# A nanobody against the secreted effector PipB

The target was the secreted effector protein PipB of Acaryochloris thomasi, possibly a single domain of it. Its site lay mostly near the C-terminus, where a short helix, loops and a strand presented aromatic side chains, charged groups and accessible backbone.

Target sequence: MNYRALLALTLFPLLLGSVAQAENPDHVKKLLKSGRCSKCDLTGADLAAANLRKANLQGADLTNANLNLADLTGANLSDANLTGASLVFVDFTGATLNGAQLTDAVIEGGDQFGRAGSFDKATLPNGIEARP

Starting nanobody: QVQLVESGGGLVRTGGSLRLSCAASGSNSSNLNFKWYRQAPGLQREWIATIFPSGFVMYASSVEGRFTGSRENEETVYLYLNNLEPEDTAVYYCEVYNFDDGEDYWGQGTQVTVSS

Modelled complex:
């Protein structure tokens, strides 16, 4: 029995149904240690409740990452890909979200982005671009 | 110190329309996020809309399609209330967050009363 054939069917995080797996654990470690992970591959990362204040995540791929309860105050998320990310109870106070992709992101609803520092041209969870 | 003044409330019949305004003073920031809330008697305050510096408006689902926010300039925003129903009766508040001191600032509120 070859685990590699079954693993090819399970390399996508959705097959397990319950746990997102980071595609690049070294980038997750870099982020948590230094706060600097511009353009990193953070796909599927478990960043729940992480302290990411003023982190540089410009252009980072956070697709399907778990960021629930994370502190992103003052963070640079410009052009970050947050598609399908879990963002329940994230603190975006002062964060820069210009051009960020939030399609299908899971939010708590309400005014979660009302204290963001900037949001120009971001794509909202419903797929609509934030324009005047 | 930011000071907010709401105006434009009043009594209207079901199906009517109103324009609320909120004017900020005492801030030198051009990047204020204006938020509209409402509070009906006996209920918790409900977020309605956030108006970003760019003029983009994010709405609560309860008012989307009936209410329209707009930004006149860096210090003044409007909330257009259309197709009003008795359940829209509330005190409407404007709020901003001041990044310089980390404080929320609220207006005094303006009463909207929708009669059947």
């Amino acid at each position: 029995m070859n685990y590699r054939a079954l693993l090819a069917l399970t390399l996508f995080p959705l097959l397990l149904g319950s746990v997102a797996q980071a595609e690049n654990p070294d980038h997750v470690k870099k982020l948590l240690k230094s706060g600097r992970c511009s353009k990193c591959d953070l796909t599927g990362a478990d960043l729940a409740a992480a302290n990411l204040r003023k982190a540089n995540l410009q252009g980072a791929d956070l697709t399907n990452a778990n960021l629930n309860l994370a502190d992103l105050t003052g963070a640079n998320l410009s052009d970050a890909n947050l598609t399908g990310a879990s963002l329940v109870f994230v603190d975006f106070t002062g964060a820069t979200l210009n051009g960020a992709q939030l399609t299908d992101a899971v939010i708590e609803g309400g005014d979660q982005f009302g204290r963001a520092g900037s949001f120009d041209k971001a794509t909202l969870p419903n797929g609509i671009e934030a324009r005047p | 110190q930011v000071q907010l003044v709401e105006s434009g409330g009043g009594l209207v019949r079901t199906g009517g329309s109103l324009r609320l305004s909120c004017a900020a003073s005492g801030s030198n920031s051009s990047n204020l996020n204006f938020k509209w809330y409402r509070q009906a008697p006996g209920l918790q305050r409900e977020w309605i809309a956030t108006i970003f510096p760019s003029g983009f408006v994010m709405y609560a689902s309860s008012v989307e399609g009936r209410f329209t926010g707009s930004r006149e300039n860096e210090e003044t925003v409007y909330l257009y209330l259309n197709n009003l129903e008795p359940e829209d009766t509330a005190v409407y508040y404007c709020e901003v967050y001041n990044f310089d001191d980390g404080e929320d600032y609220w207006g005094q509120g303006t009463q909207v009363t929708v009669s059947s």

Numbering ran sequentially along each chain, not by an antibody scheme. Initially, the nanobody's K35, W47 and T50 surrounded target D111, its CDR2 loop met a hydrophobic patch around target F113 and F119, and CDR3 gathered around target R115.

All structures and binding changes came from computational predictions of each variant's interface, not from measurement. Each candidate was built on and compared with the baseline, the best design up to that point.

## The target helix and its flanking loops

The first candidate combined N33→T/G55→S/D104→Y. N33 had hydrogen-bonded to the backbone of target G114 and A116, G55 had grazed target P132, and D104 had formed a salt bridge with target R115. Predicted affinity was far lower, and no reliable binding arrangement emerged. Removing two polar anchors was a plausible cause, although the three effects could not be separated.

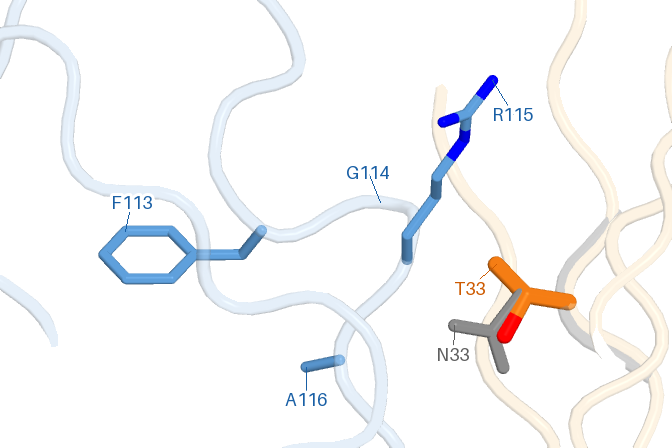
N33→T overlaid on the baseline pose, with the old side chain gray, the new one orange and target F113, G114, R115 and A116 blue. Each close-up shows one of several predicted models, with close polar atoms joined by dashes; the text counts only contacts that most of the models share.

N33→G, on its own, removed the amide that bonded to target G114 and A116. It was predicted to impair binding severely, leaving the nanobody's position uncertain. Glycine has no side chain to reach those backbone groups and may also have loosened CDR1.

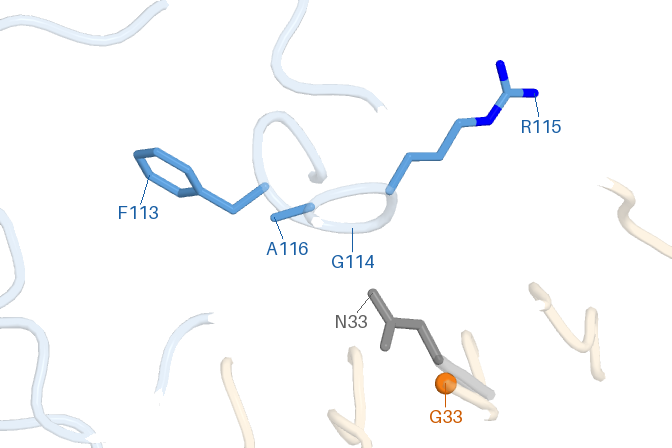
N33→G overlaid on the baseline pose, beside target G114 and A116.

In S54→D/F56→L/F99→Y, the serine had brushed target D120 and P132, F56 had rested on target L124, A130 and R131, and F99 had covered target G94 and R115. Predicted affinity fell steeply. No dependable complex was available to explain this, though repulsion between the new aspartate and target D120 was one possibility.

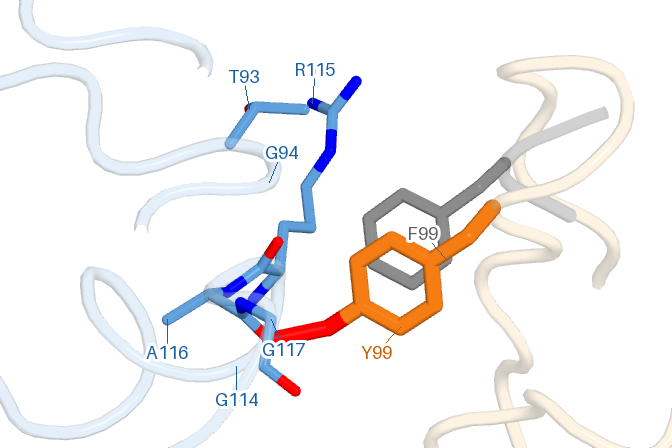
F99→Y near target G94, R115 and G117.

T50→H replaced a hydroxyl group that hydrogen-bonded to target D111. This candidate had much lower predicted affinity and could not be placed with confidence. The larger imidazole ring probably fitted poorly against the helix.

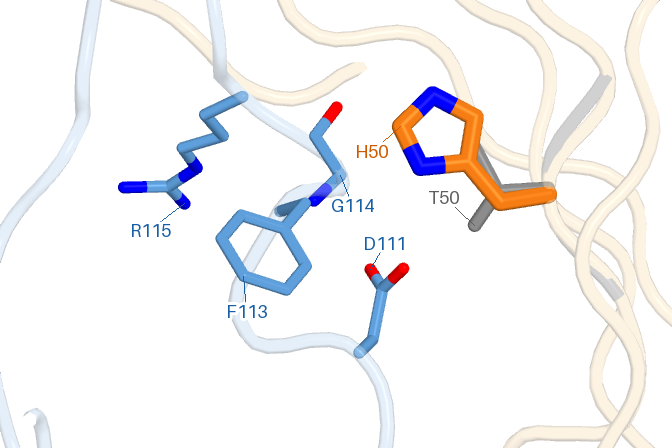
T50→H overlaid on the baseline pose, beside target D111, F113 and G114.

## Around target R115

D104→T exchanged the salt-bridge partner of target R115 for a neutral residue. A large loss of binding was predicted, with no trustworthy pose. Threonine cannot balance arginine's positive charge, so the ion pair appeared important.

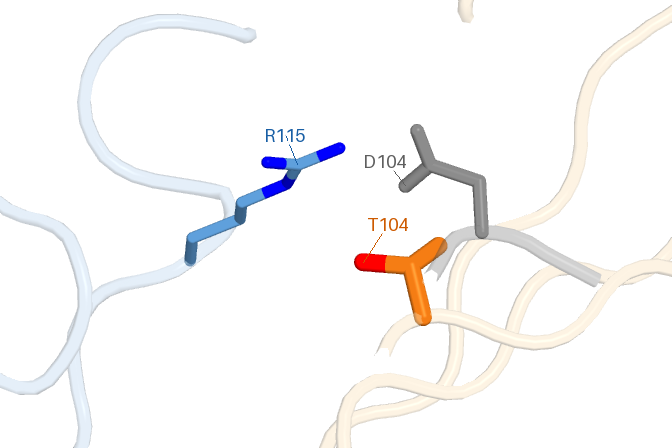
D104→T opposite target R115.

F99→Q put an amide in place of the ring lying on target G94 and R115. It was predicted to improve binding and entered the baseline. Q99 touched target G117 and hydrogen-bonded to its backbone. Elsewhere, binder T50 gained contact with target G114, while binder Y97 lost target T93. This glycine-rich surface apparently suited a hydrogen-bonding partner better than a nonpolar cover.

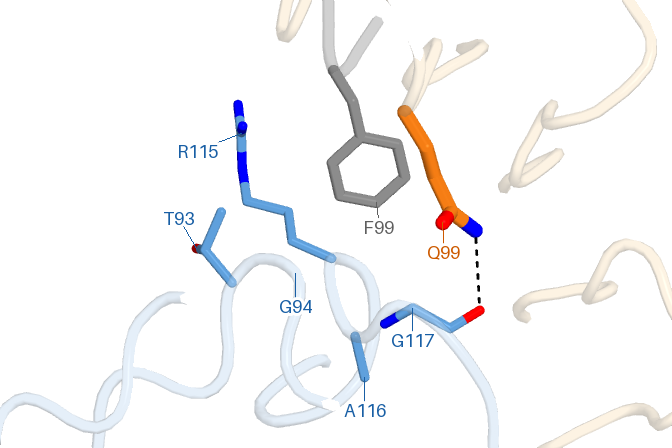
F99→Q beside target G94, R115 and G117.

Next came N33→K/T50→A/Y97→H. N33 had bonded to the backbone of target G114 and A116, T50 had engaged target D111 and G114, and Y97 had leaned on target R115. Predicted affinity was far below the new baseline's, and the geometry was unresolved. Lost hydrogen bonds, or a lysine close to target R115, could have contributed.

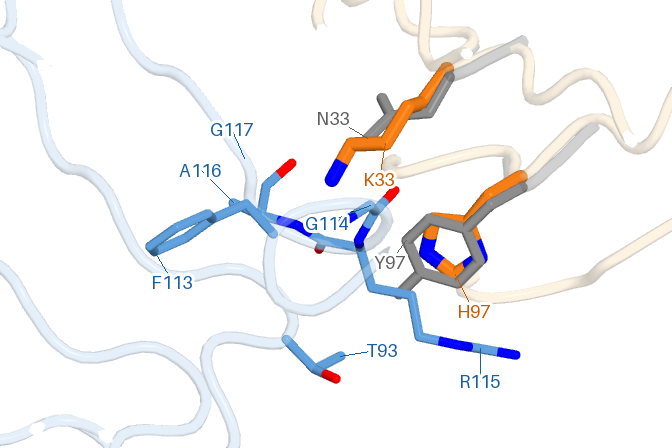
N33→K/Y97→H overlaid on the baseline pose, near target T93, G114, R115 and A116.

## The hydrophobic patch and its rim

F52→I altered a ring that now sat against target A116 and F119. The substitution was predicted to impair binding greatly, and no convincing complex formed. Hydrophobicity alone seemed insufficient, since branched isoleucine lacks phenylalanine's reach and flat face.

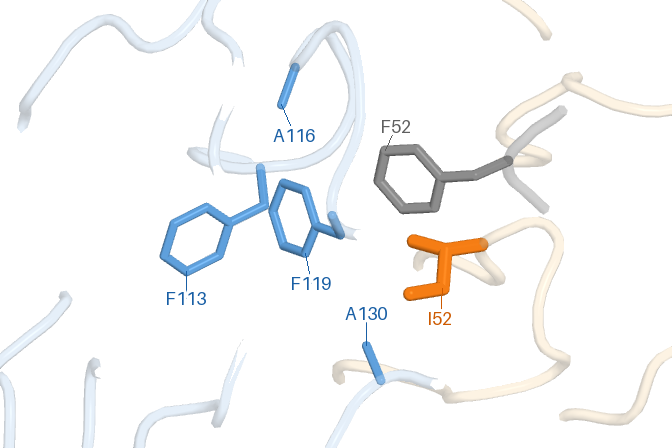
F52→I among target F113, A116 and F119.

M58→Q changed the methionine nestled against target F113 and F119. Predicted affinity dropped sharply, without a settled pose. Glutamine has a similar length, but burying its amide between aromatic rings would probably cost hydrogen bonds to water.

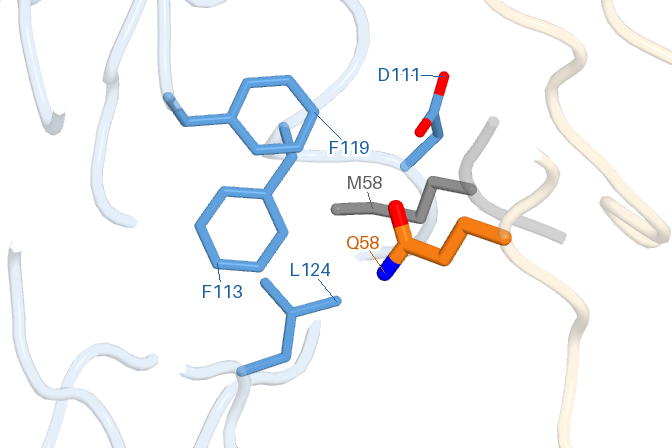
M58→Q near target F113, F119 and L124.

M58→F offered the same two target rings an aromatic neighbor. Here too, predicted affinity was much lower and the placement doubtful. A broad, rigid ring may not have fitted where a flexible chain did.

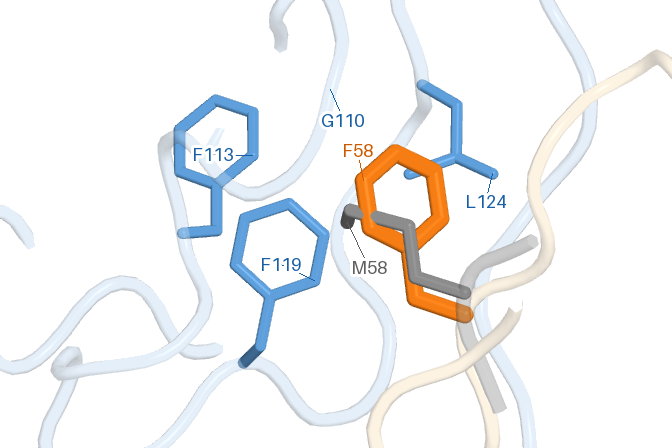
M58→F beside target G110, F113 and F119.

At the rim, S54→T added a methyl group to a residue that lightly touched target D120 and P132. Predicted affinity was lower. T54 kept only the glancing contact with target P132, suggesting that branching hindered the approach to D120, though such faint contacts explained little.

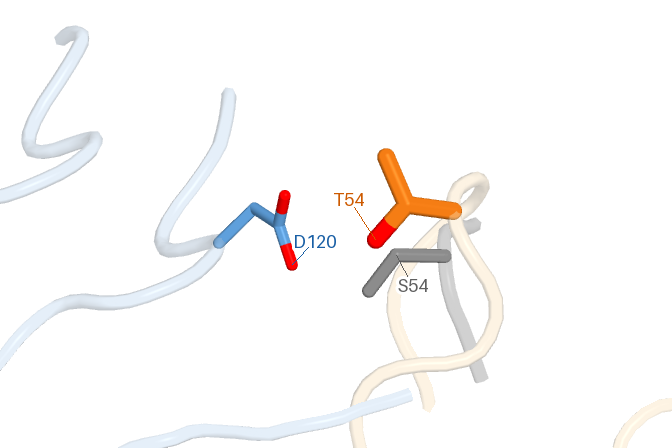
S54→T next to target D120.

F52→S/Y97→H/D104→E changed the ring on target A116 and F119, along with the ring and the carboxylate that held target R115. Together they were predicted to impair binding heavily, and no clear arrangement remained. Loss of the F52 ring was a likely contributor, given the isoleucine result, but the histidine and glutamate could not be judged individually.

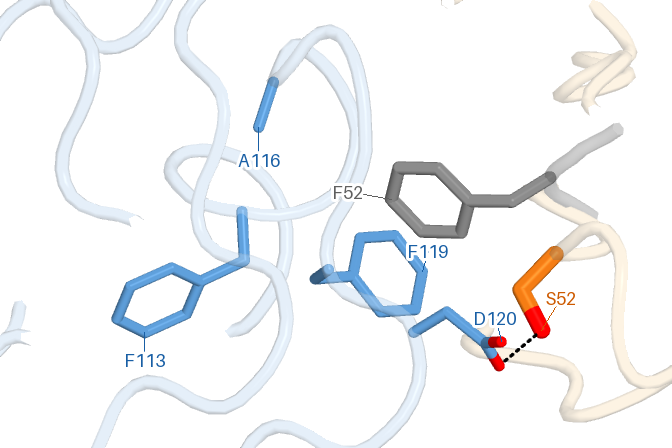
F52→S near target F113, A116 and F119.

M58→L kept an aliphatic side chain at the position facing target F113 and F119. The outcome was far lower predicted affinity, again without a credible pose. With glutamine, phenylalanine and leucine all disfavored, this spot seemed to need methionine's combination of nonpolar character, length and unbranched flexibility.

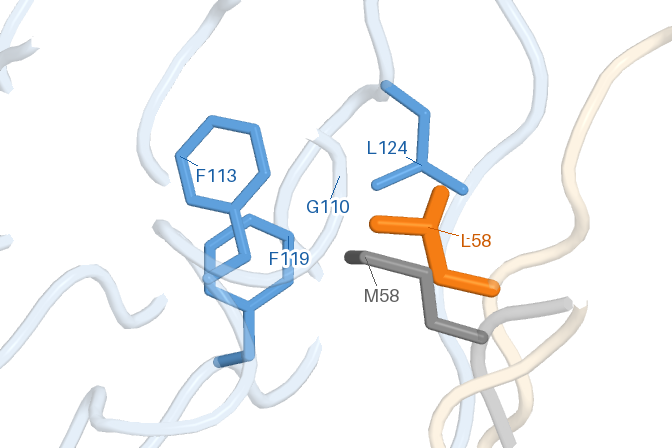
M58→L among target F113, F119 and L124.

## CDR3 and the CDR2 edge

The candidate F56→L/Y97→F/N98→S spanned both loops. F56 had contacted target F119, L124, A130 and R131, Y97 had lain against target R115, and N98 had no consistent partner. Predicted affinity was higher, and all three substitutions were carried forward.

L56 retained only target F119, while F97 reached target T93 as well as R115. Binder V57 and Y59 gained backbone-to-backbone hydrogen bonds with target R131 and E129, respectively, and binder M58 met target I128. In exchange, the nanobody lost K35's salt bridge to target D111, T50's contact with target G114 and Q99's hydrogen bond to target G117. The smaller leucine may have let CDR2 pair with the target strand. However, no substitution was isolated, and F56→L had also appeared in a strongly disfavored combination.

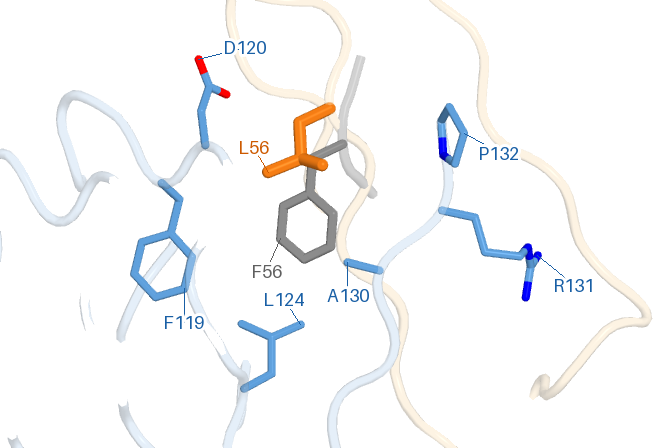
F56→L beside target F119, L124, A130 and R131.

G102→E added a charged side chain at a CDR3 position with no lasting target contact. It was predicted to impair binding drastically, leaving the complex ill-defined. The contacts did not explain this; glycine may have permitted a turn that the loop needed.

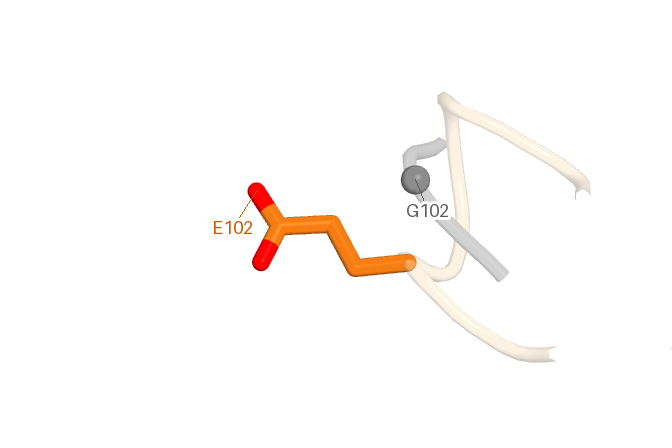
G102→E overlaid on the baseline pose, with no target residue close enough to draw.

V57→L lengthened a residue whose backbone bonded to that of target R131. Predicted affinity rose, and this candidate became the baseline. L57 kept the bond and also pressed against that arginine. Binder Y59 shifted its packing from target R131 to A130, and binder S61 gained hydrogen bonds to the backbone of target G127 and I128. Leucine's extra reach probably helped seat the paired strands.

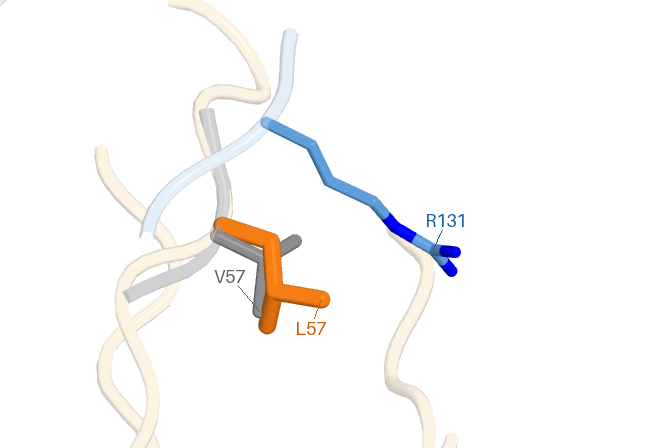
V57→L against target R131.

## The interface as a whole

The best design carried F56→L/V57→L/Y97→F/N98→S/F99→Q. Its predicted affinity was far higher than the starting nanobody's, although confidence in the modelled interface was only moderate.

Final nanobody: QVQLVESGGGLVRTGGSLRLSCAASGSNSSNLNFKWYRQAPGLQREWIATIFPSGLLMYASSVEGRFTGSRENEETVYLYLNNLEPEDTAVYYCEVFSQDDGEDYWGQGTQVTVSS

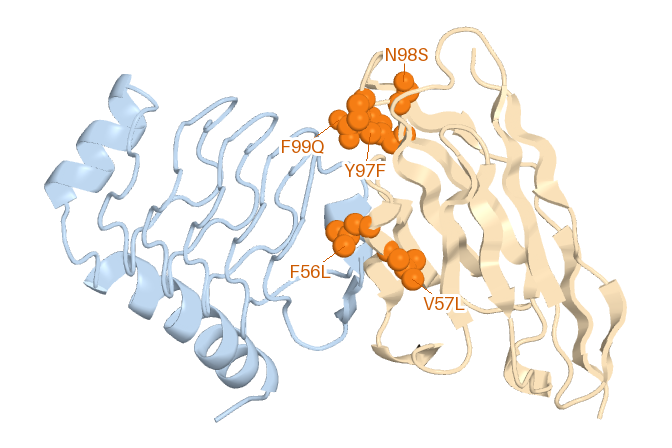
The final complex, with the target pale blue, the nanobody pale orange and side chains differing from the start as orange spheres.

The predictions favored a binder that engaged this target's backbone. Amides at binder positions 33 and 99 hydrogen-bonded to the target main chain from G114 to A116, while binder L57, Y59 and S61 paired with target R131, E129 and G127. The hydrophobic patch was best served by an aromatic ring at binder position 52 and methionine at 58, with leucine at 56 supported only in combination. Target R115 was best met by the nanobody's acidic D104 and a ring at 97, and target D120 by the small S54, its hydrogen-bond partner in the final model.

The same predictions argued against removing the binder's N33 amide, F52 ring or D104 charge, adding bulk at 50 or 54, placing glutamate at 102, or replacing M58, even with a residue as similar as leucine.